Side-chain swaps in an antibody Fv against RlpA

The target was the probable endolytic peptidoglycan transglycosylase RlpA from Chitinophagaceae.

Target sequence: MRRLLITTVLFLVGLHLYGQKPANTNNKKGVASFYHDKFEGRRTATGEVFDNDKYTAACNKLQLGTYVKVTNAANGRIVYVRINDRMAANNQRLIDLASVAAEQLDFTDAGTTKVKLEIVSEKEGKMGILAQKEVFASPKNEF

Starting Fv, with heavy (HC) and light (LC) chains each numbered sequentially: VH: QVQLTESGPGLVAPSQSLSITCTVSGFSLSKNRLHWVRQPPGKGLEWLVVIFSTGRTFYNSALKSRLSISKDNSKSQVFLKMNSLQTDDTAMYYCARFLIPKYWGQGTTLTVSS VL: DIELTQSPATLSVTPGDSVSLSCRASQSADFDLHWYQQKSHESPRLLIKYAFFLISGIPSRFSGSGSGTDFTLSINSVETEDFGMYFCQQSYNFRTTFGGGTKLEIK

Folding the sequences together gives this model.
């Protein structure tokens, strides 16, 4: 399938096969932090109620609803999240993660870490989040 | 070890108020949320309320006018109050740290009867 | 809120039959749909979490499928201990909701 409209004039490439997506739209690098618990229960930019137990994040650079694979550059750990919120306009961080995602990336003691974001398909994102819920979000309900 | 224990009055007359307590151990209420859920006899389960670690609360909209929840982090206790009890408030009441417990504990029975 | 509608309300079968129980959500719950079994005078017991994942200790004759708005619990070759109530639950958001249940009873 060809994509004509995403190219500049010089990038109206026939094709095909190419060059399907500009590399810079799929990968971003920057600093990640995570939500303070005081934000639990406040509404996100999508109108959802923020929940530190859901795999969501705030990012000013990506469309709301986008699924991303987040890689912690310090340890190579990964997590999948859905962008459902924004940060303050003057915030220099790339992404603020729900605490469950930050815990999986293992940087909550440090407070921040350098990350790489890769935009992924809805299918990959949903399946990645589902797999995380099996392993890390299992309830501690046993007595 | 994580434990949650519900306690309440058992039997209450109609129009009175319910006060039930969830006592927790093995985790901190300053860092964790807590939910209340009930099950009337022979019926499905009904979510009532959550109190987040910060004290922020959200209620089942159908019951909001009659419910209140509070907590004491230092005593590891969460308190559920329901006003204007009717017989259809008769149910097993459960507290839970997570929405998807492997099994619901014993809970506490409330019977609303004259 | 996301409403869950279970069908049928009652399912009468003979041991050895295979059955499917339906849970439909009023809007998408993605995969955040769980199944419980409840026998008389007992608390609910989690069978399947997140549409597919069989809980440790639950017999392999139980399985789950579906996503979005349509979910199914299947029991292959029903055994006598399987009779009772079955509930679905969505946890797509913290305002969790439950279906009205399907009663599985002996014919």
């Amino acid at each position: 399938m060809r994509r004509l409209l995403i190219t500049t004039v010089l990038f109206l490439v026939g094709l095909h096969l190419y060059g399907q997506k500009p590399a810079n739209t799929n990968n971003k690098k920057g600093v990640a932090s995570f939500y303070h618990d005081k934000f639990e229960g406040r509404r996100t930019a999508t109108g959802e109620v923020f929940d530190n137990d859901k795999y969501t994040a705030a990012c000013n650079k990506l469309q709301l609803g986008t699924y991303v694979k987040v890689t912690n550059a310090a340890n190579g750990r990964i997590v999948y999240v859905r962008i459902n919120d924004r940060m303050a306009a003057n915030n220099q961080r790339l992404i603020d993660l729900a605490s469950v995602a930050a815990e999986q990336l293992d940087f909550t003691d440090a407070g921040t870490t350098k990350v790489k974001l890769e935009i992924v398909s809805e299918k990959e994102g949903k399946m990645g989040i589902l797999a995380q819920k099996e392993v890390f979000a299992s309830p501690k309900n046993e007595f | 070890q994580v434990q949650l224990t519900e306690s309440g009055p058992g039997l209450v007359a109609p129009s009175q108020s319910l006060s039930i307590t969830c006592t927790v151990s093995g985790f901190s209420l300053s860092k964790n949320r807590l939910h209340w859920v009930r099950q009337p006899p022979g019926k499905g389960l009904e979510w009532l309320v959550v109190i987040f670690s910060t004290g922020r609360t959200f209620y089942n909209s159908a019951l909001k006018s009659r419910l209140s929840i509070s907590k004491d982090n230092s005593k590891s206790q969460v308190f559920l109050k329901m006003n204007s009890l009717q017989t259809d408030d008769t149910a097993m009441y459960y507290c839970a740290r997570f929405l998807i417990p492997k099994y619901w504990g014993q809970g506490t029975t409330l019977t609303v009867s004259s | 809120d996301i409403e869950l509608t279970q069908s049928p309300a009652t399912l009468s079968v003979t041991p050895g039959d295979s059955v499917s129980l339906s849970c439909r959500a009023s809007q998408s719950a993605d995969f955040d749909l769980h199944w419980y079994q409840q026998k008389s005078h007992e608390s609910p017991r989690l069978l399947i979490k997140y549409a597919f994942f069989l809980i440790s200790g639950i017999p392999s004759r139980f399985s789950g499928s579906g996503s979005g708005t349509d979910f199914t619990l299947s029991i292959n070759s029903v055994e006598t201990e399987d009779f009772g109530m079955y509930f679905c639950q969505q946890s797509y958001n913290f305002r969790t909701t439950f279906g009205g249940g399907t009663k599985l009873e002996i014919k």

Every structure and binding effect here was computed, not measured.

Step 1 was HC R56D + P101L + LC F53H. HC Arg56 sat near the like-charged target Arg42, HC Pro101 grazed Asn141, and LC Phe53 lay against Leu130 and Glu134. The variant ranked far worse than the starting design. It had no reliable pose, and no single swap could be blamed.

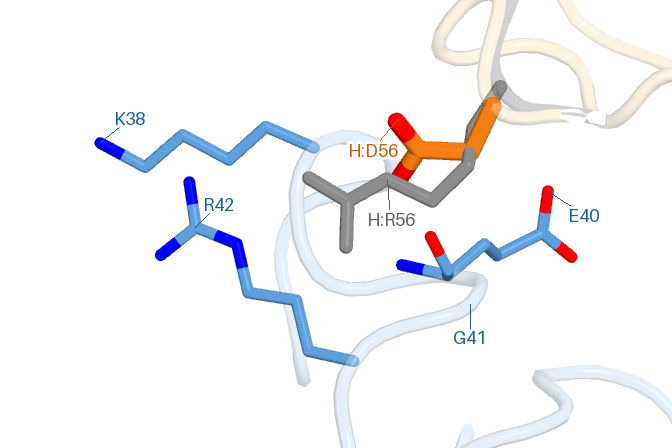
HC R56D overlaid on the earlier pose near target Glu40, Gly41 and Arg42, with the old side chain gray, the new one orange and target residues blue. These views use one predicted model apiece and draw its polar contacts as dashes; the text follows the consensus of the predictions, so the two can differ.

Step 2 tried HC R33G + F58S + LC F52S. HC Arg33 formed salt bridges with target Glu40, Asp51 and Asp53, while HC Phe58 rested on Gly41 and LC Phe52 on Leu130. A large predicted loss followed. The complex became uncertain, plausibly because these small replacements gave up both charge pairing and packing.

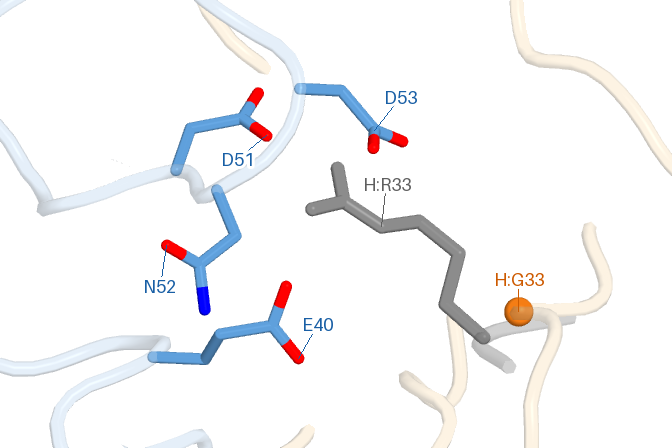
HC R33G overlaid on the earlier pose beside target Glu40, Asp51 and Asp53.

Step 3 changed only that salt-bridging CDR-H1 arginine, with HC R33Y. This ranked far worse, with no dependable pose. Tyrosine can hydrogen-bond, but presumably could not replace a positive charge among clustered carboxylates.

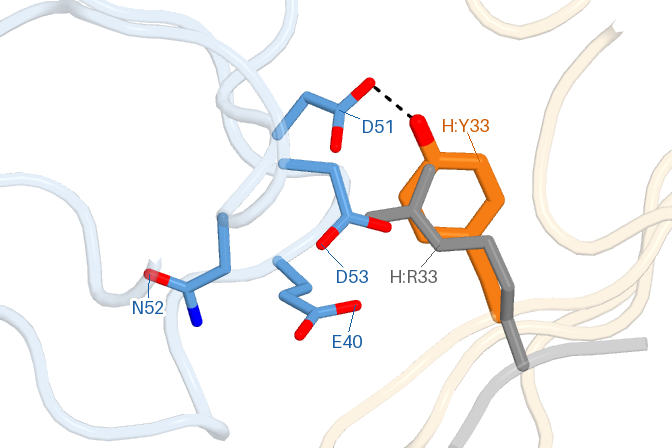
HC R33Y with target Glu40, Asp51 and Asp53.

Step 4, HC F52H, altered the CDR-H2 ring lying against target Glu40. The predicted loss was large. No convincing placement emerged, perhaps because a polar ring suited this spot poorly.

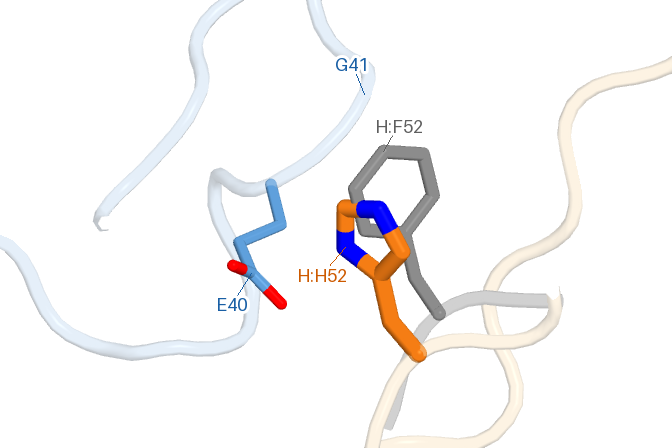
HC F52H overlaid on the earlier pose near target Glu40 and Gly41.

In step 5, HC P101G replaced the CDR-H3 proline that brushed target Asn141. It ranked worse. Gly101 only skimmed Phe136 and Ala137, although HC Leu99 gained packing on Asp53, HC Ile100 on Phe136, and LC Lys49 hydrogen-bonded to the Ala137 backbone. Those contacts did not explain the loss; glycine may have loosened the loop.

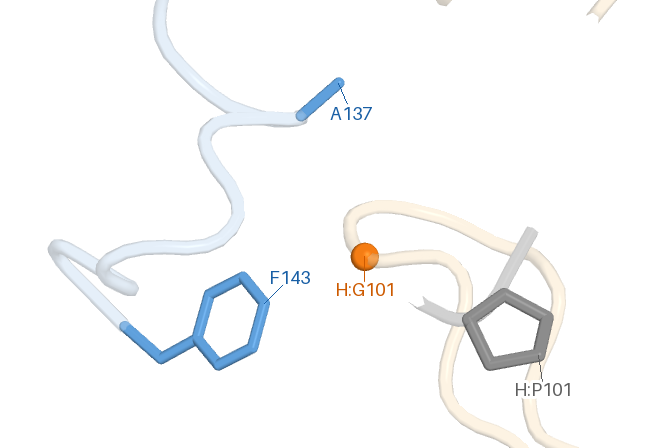
HC P101G near target Ala137 and Phe143, with the old binder overlaid on the new pose.

Step 6 was HC R33M, at the arginine facing target Glu40, Asp51 and Asp53. It came out as a large predicted loss, without a credible pose. Methionine is long and flexible but neutral, suggesting that reach alone was insufficient.

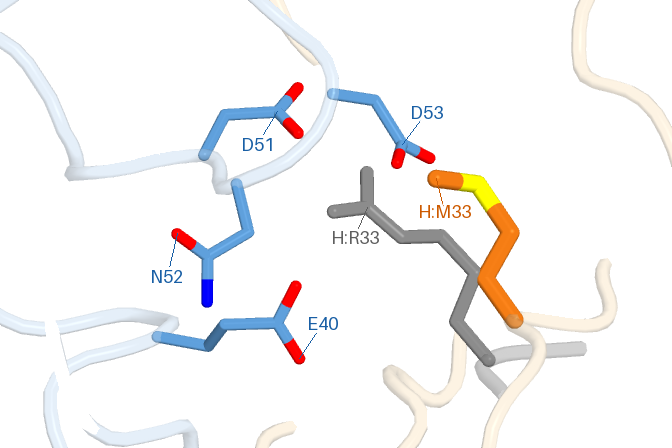
HC R33M overlaid on the earlier pose beside target Glu40, Asp51 and Asp53.

Step 7 combined HC F52Y + F98L + LC Y50F. HC Phe52 contacted target Glu40, HC Phe98 lay on Lys140 and Asn141, and LC Tyr50 on Leu130 and Lys133. The combination ranked far worse. Conservative as each swap looked, the pose became unreliable, and their effects could not be separated.

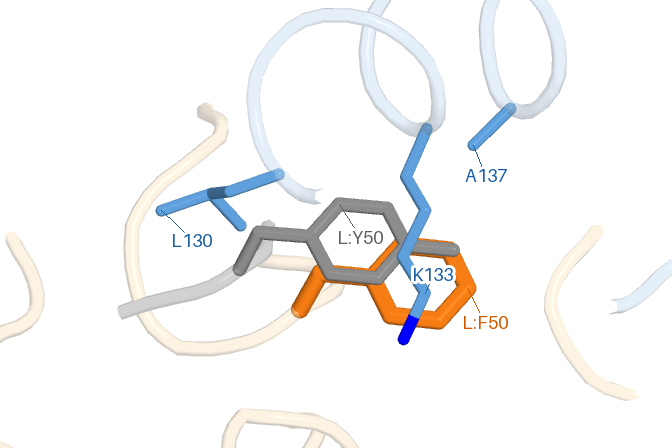
LC Y50F with target Leu130, Lys133 and Ala137.

Step 8, LC F94W, enlarged the CDR-L3 ring resting on target Val49. The result was a large predicted loss. No trustworthy complex remained, possibly because the indole was too bulky against this strand.

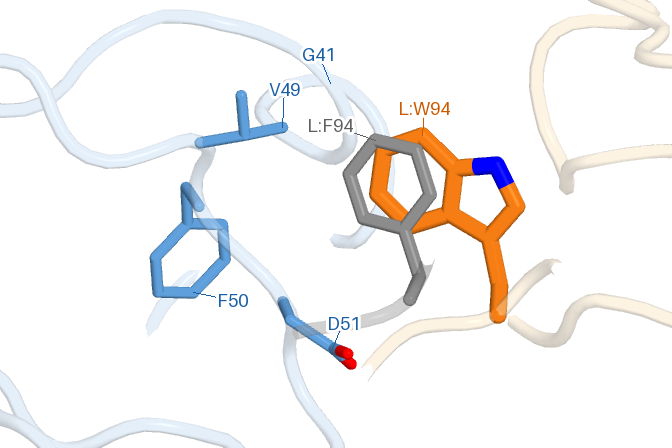
LC F94W with target Val49, Phe50 and Asp51.

Step 9 returned to the phenylalanine against target Glu40 with HC F52L. It ranked far better and became the incumbent. Leu52 kept that packing, LC Asp32 gained a salt bridge to Lys54, and LC Phe94 reached Asp51, while LC Lys49 lost its hydrogen bond to Ser138. A smaller, still nonpolar side chain may have let both chains seat more comfortably.

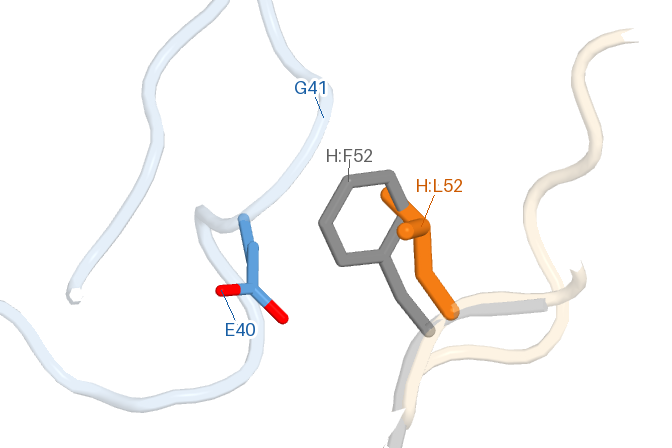
HC F52L with target Glu40 and Gly41.

Step 10 added HC R33K + LC K49I + F53M. HC Arg33 paired with the target's acidic cluster, the LC framework residue Lys49 packed on Glu134 and hydrogen-bonded to its backbone, and LC Phe53 covered Leu130 and Glu134. This ranked far worse than the incumbent, with no settled pose. Lysine kept the charge without arginine's broad hydrogen-bonding group, but the LC swaps could equally have been responsible.

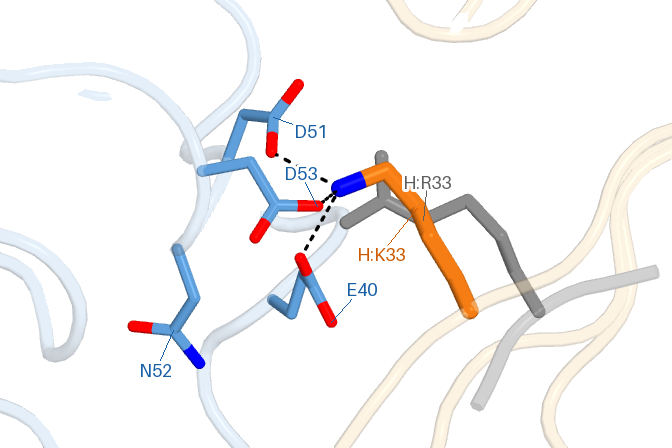
HC R33K with target Glu40, Asp51 and Asp53.

Step 11, HC L52Y, exchanged the leucine packed against target Glu40. A large predicted loss resulted, and the placement was again uncertain. With histidine also faring badly and phenylalanine trailing leucine, the position seemed to prefer a compact, nonpolar side chain.

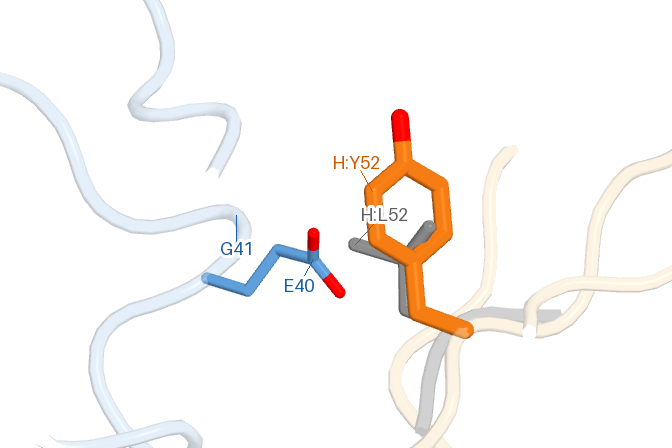
HC L52Y overlaid on the earlier pose near target Glu40 and Gly41.

Step 12 was HC N32Y + S53K + I100R. The old residues made only glancing contacts: Asn32 with target Lys140, Ser53 with Asp37 and Glu40, and Ile100 with Ala137 and Pro139. The set gave a predicted gain and became the incumbent. Lys53 formed a salt bridge with Asp37, and Arg100 paired with Asp53 and Glu103, while Tyr32 had no lasting contact. HC Pro101 now touched Glu142 and HC Arg56 no longer crowded Arg42, though LC Lys49 lost its bond to the Glu134 backbone. The added charge pairing probably helped, but no swap was tested alone here.

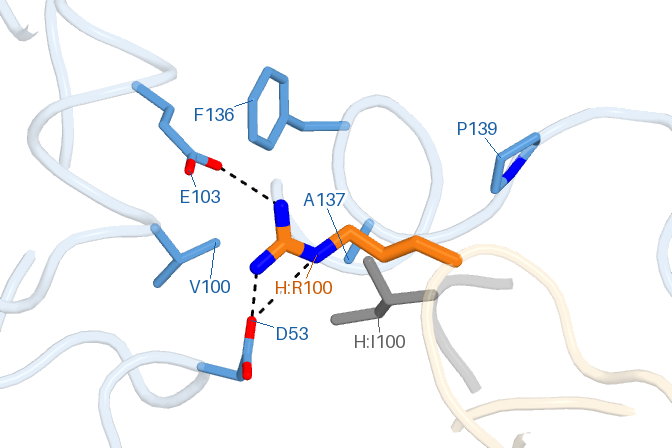
HC I100R with target Asp53, Glu103 and Phe136.

Step 13 brought HC T54N + P101K + LC Y92K. HC Thr54 leaned on target Asp37, HC Pro101 on Glu142, and LC Tyr92 used its backbone to hydrogen-bond with Lys54. The variant ranked better and took over as incumbent. Asn54 hydrogen-bonded to the backbone of Asp37 and Glu40, and HC Lys101 packed on Glu142 and bonded to it through its own backbone. LC Lys92 hardly touched Lys54, but the LC Ser91 backbone took up that bond. HC Arg97 gained a salt bridge to Glu142, while HC Arg56 approached Arg42 again. Together, the new polar contacts likely outweighed that repulsion.

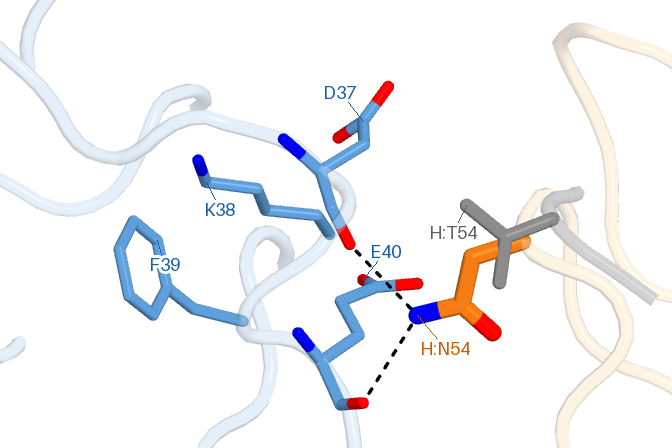
HC T54N with target Asp37, Lys38, Phe39 and Glu40.

Step 14 tested HC N54K + R56L + R97Y. Asn54 held the target backbone at Asp37 and Glu40, Arg56 bonded to the Glu40 backbone and lay on Gly41 near Arg42, and Arg97 paired with Glu142. This was a predicted loss. Lys54 merely packed on Asp37, Leu56 grazed Glu40 and Gly41, and HC Arg100 lost Glu103. Tyr97, HC Val2 and HC Phe27 gathered on Phe143, and HC Tyr32 bonded to the Asn141 backbone. Apparently neither these additions nor removing the charge repulsion repaid the lost polar contacts.

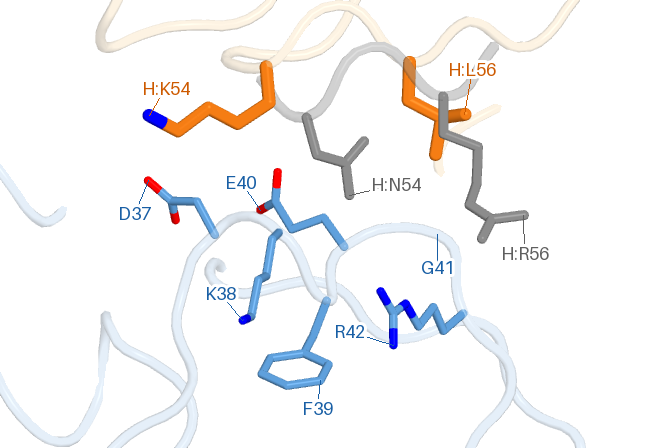
HC N54K + R56L with target Asp37, Glu40, Gly41 and Arg42.

Step 15, HC R100M, replaced the arginine that paired with target Glu103 and packed on Phe136. It ranked worse. Met100 lay against Lys140 instead, while HC Phe58 picked up Val49 and LC Phe94 picked up Phe50. The extra packing did not seem to make up for the salt bridge.

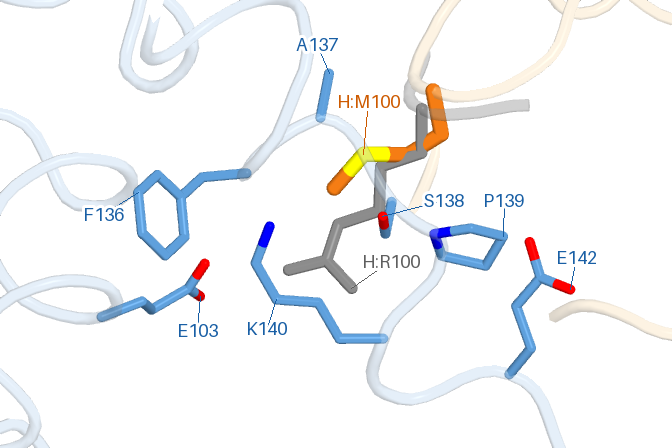
HC R100M with target Glu103, Phe136 and Lys140.

Step 16 was HC R33S + LC Y50N + F53L. HC Arg33 bridged to target Glu40 and Asp51, LC Tyr50 rested on Lys133, and LC Phe53 on Leu130 and Glu134. The outcome was a predicted loss. A pose survived, but Ser33 had no stable contact, Asn50 only brushed Leu130 and Lys133, and Leu53 kept just Glu134. Lost salt bridges and thinner helix packing may both have contributed.

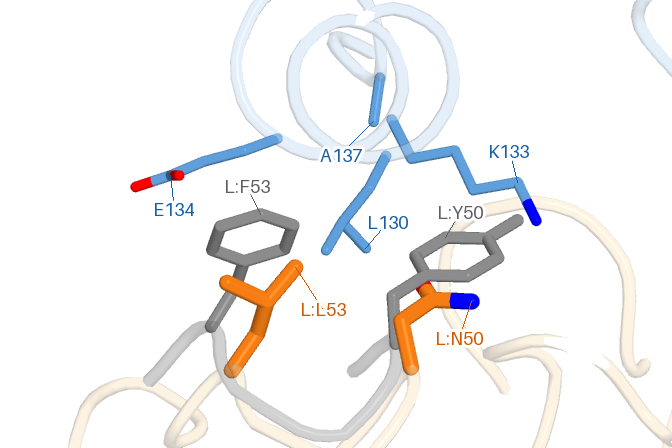
LC Y50N + F53L with target Leu130, Lys133 and Glu134.

The best design overall came from step 13, carrying HC N32Y + F52L + S53K + T54N + I100R + P101K + LC Y92K. It ranked far better than the start and had a confidently predicted interface.

Final Fv: VH: QVQLTESGPGLVAPSQSLSITCTVSGFSLSKYRLHWVRQPPGKGLEWLVVILKNGRTFYNSALKSRLSISKDNSKSQVFLKMNSLQTDDTAMYYCARFLRKKYWGQGTTLTVSS VL: DIELTQSPATLSVTPGDSVSLSCRASQSADFDLHWYQQKSHESPRLLIKYAFFLISGIPSRFSGSGSGTDFTLSINSVETEDFGMYFCQQSKNFRTTFGGGTKLEIK

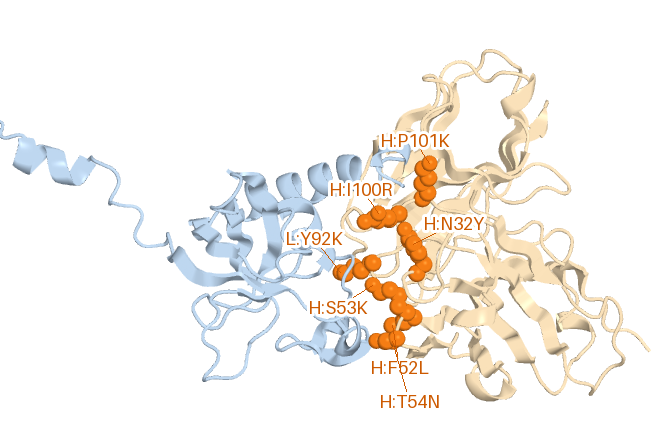
The final complex, with the target pale blue, the binder pale orange and the changed side chains as orange spheres.

For this target, the predictions favored positive HC side chains facing its acidic residues: Arg33 at Glu40 and Asp51, Arg100 at Glu103, Lys53 at Asp37, and Arg97 at Glu142. Single swaps supported Arg33 and Arg100, whereas the other two changed only in combinations. Beside target Glu40, they favored a compact hydrophobe, HC Leu52, with the backbone hydrogen bonds of HC Asn54 and Arg56 as likely further support.

On the LC, the favored design kept Phe31, Tyr50, Phe52 and Phe53 against the target helix bearing Leu130, Lys133 and Glu134, with Asp32 pairing with target Lys54 and Lys133, and Phe94 on Val49. The predictions argued against neutral replacements for HC Arg33 or Arg100, polar rings at HC 52, glycine at HC 101, tryptophan at LC 94, and trading salt bridges for extra hydrophobic packing.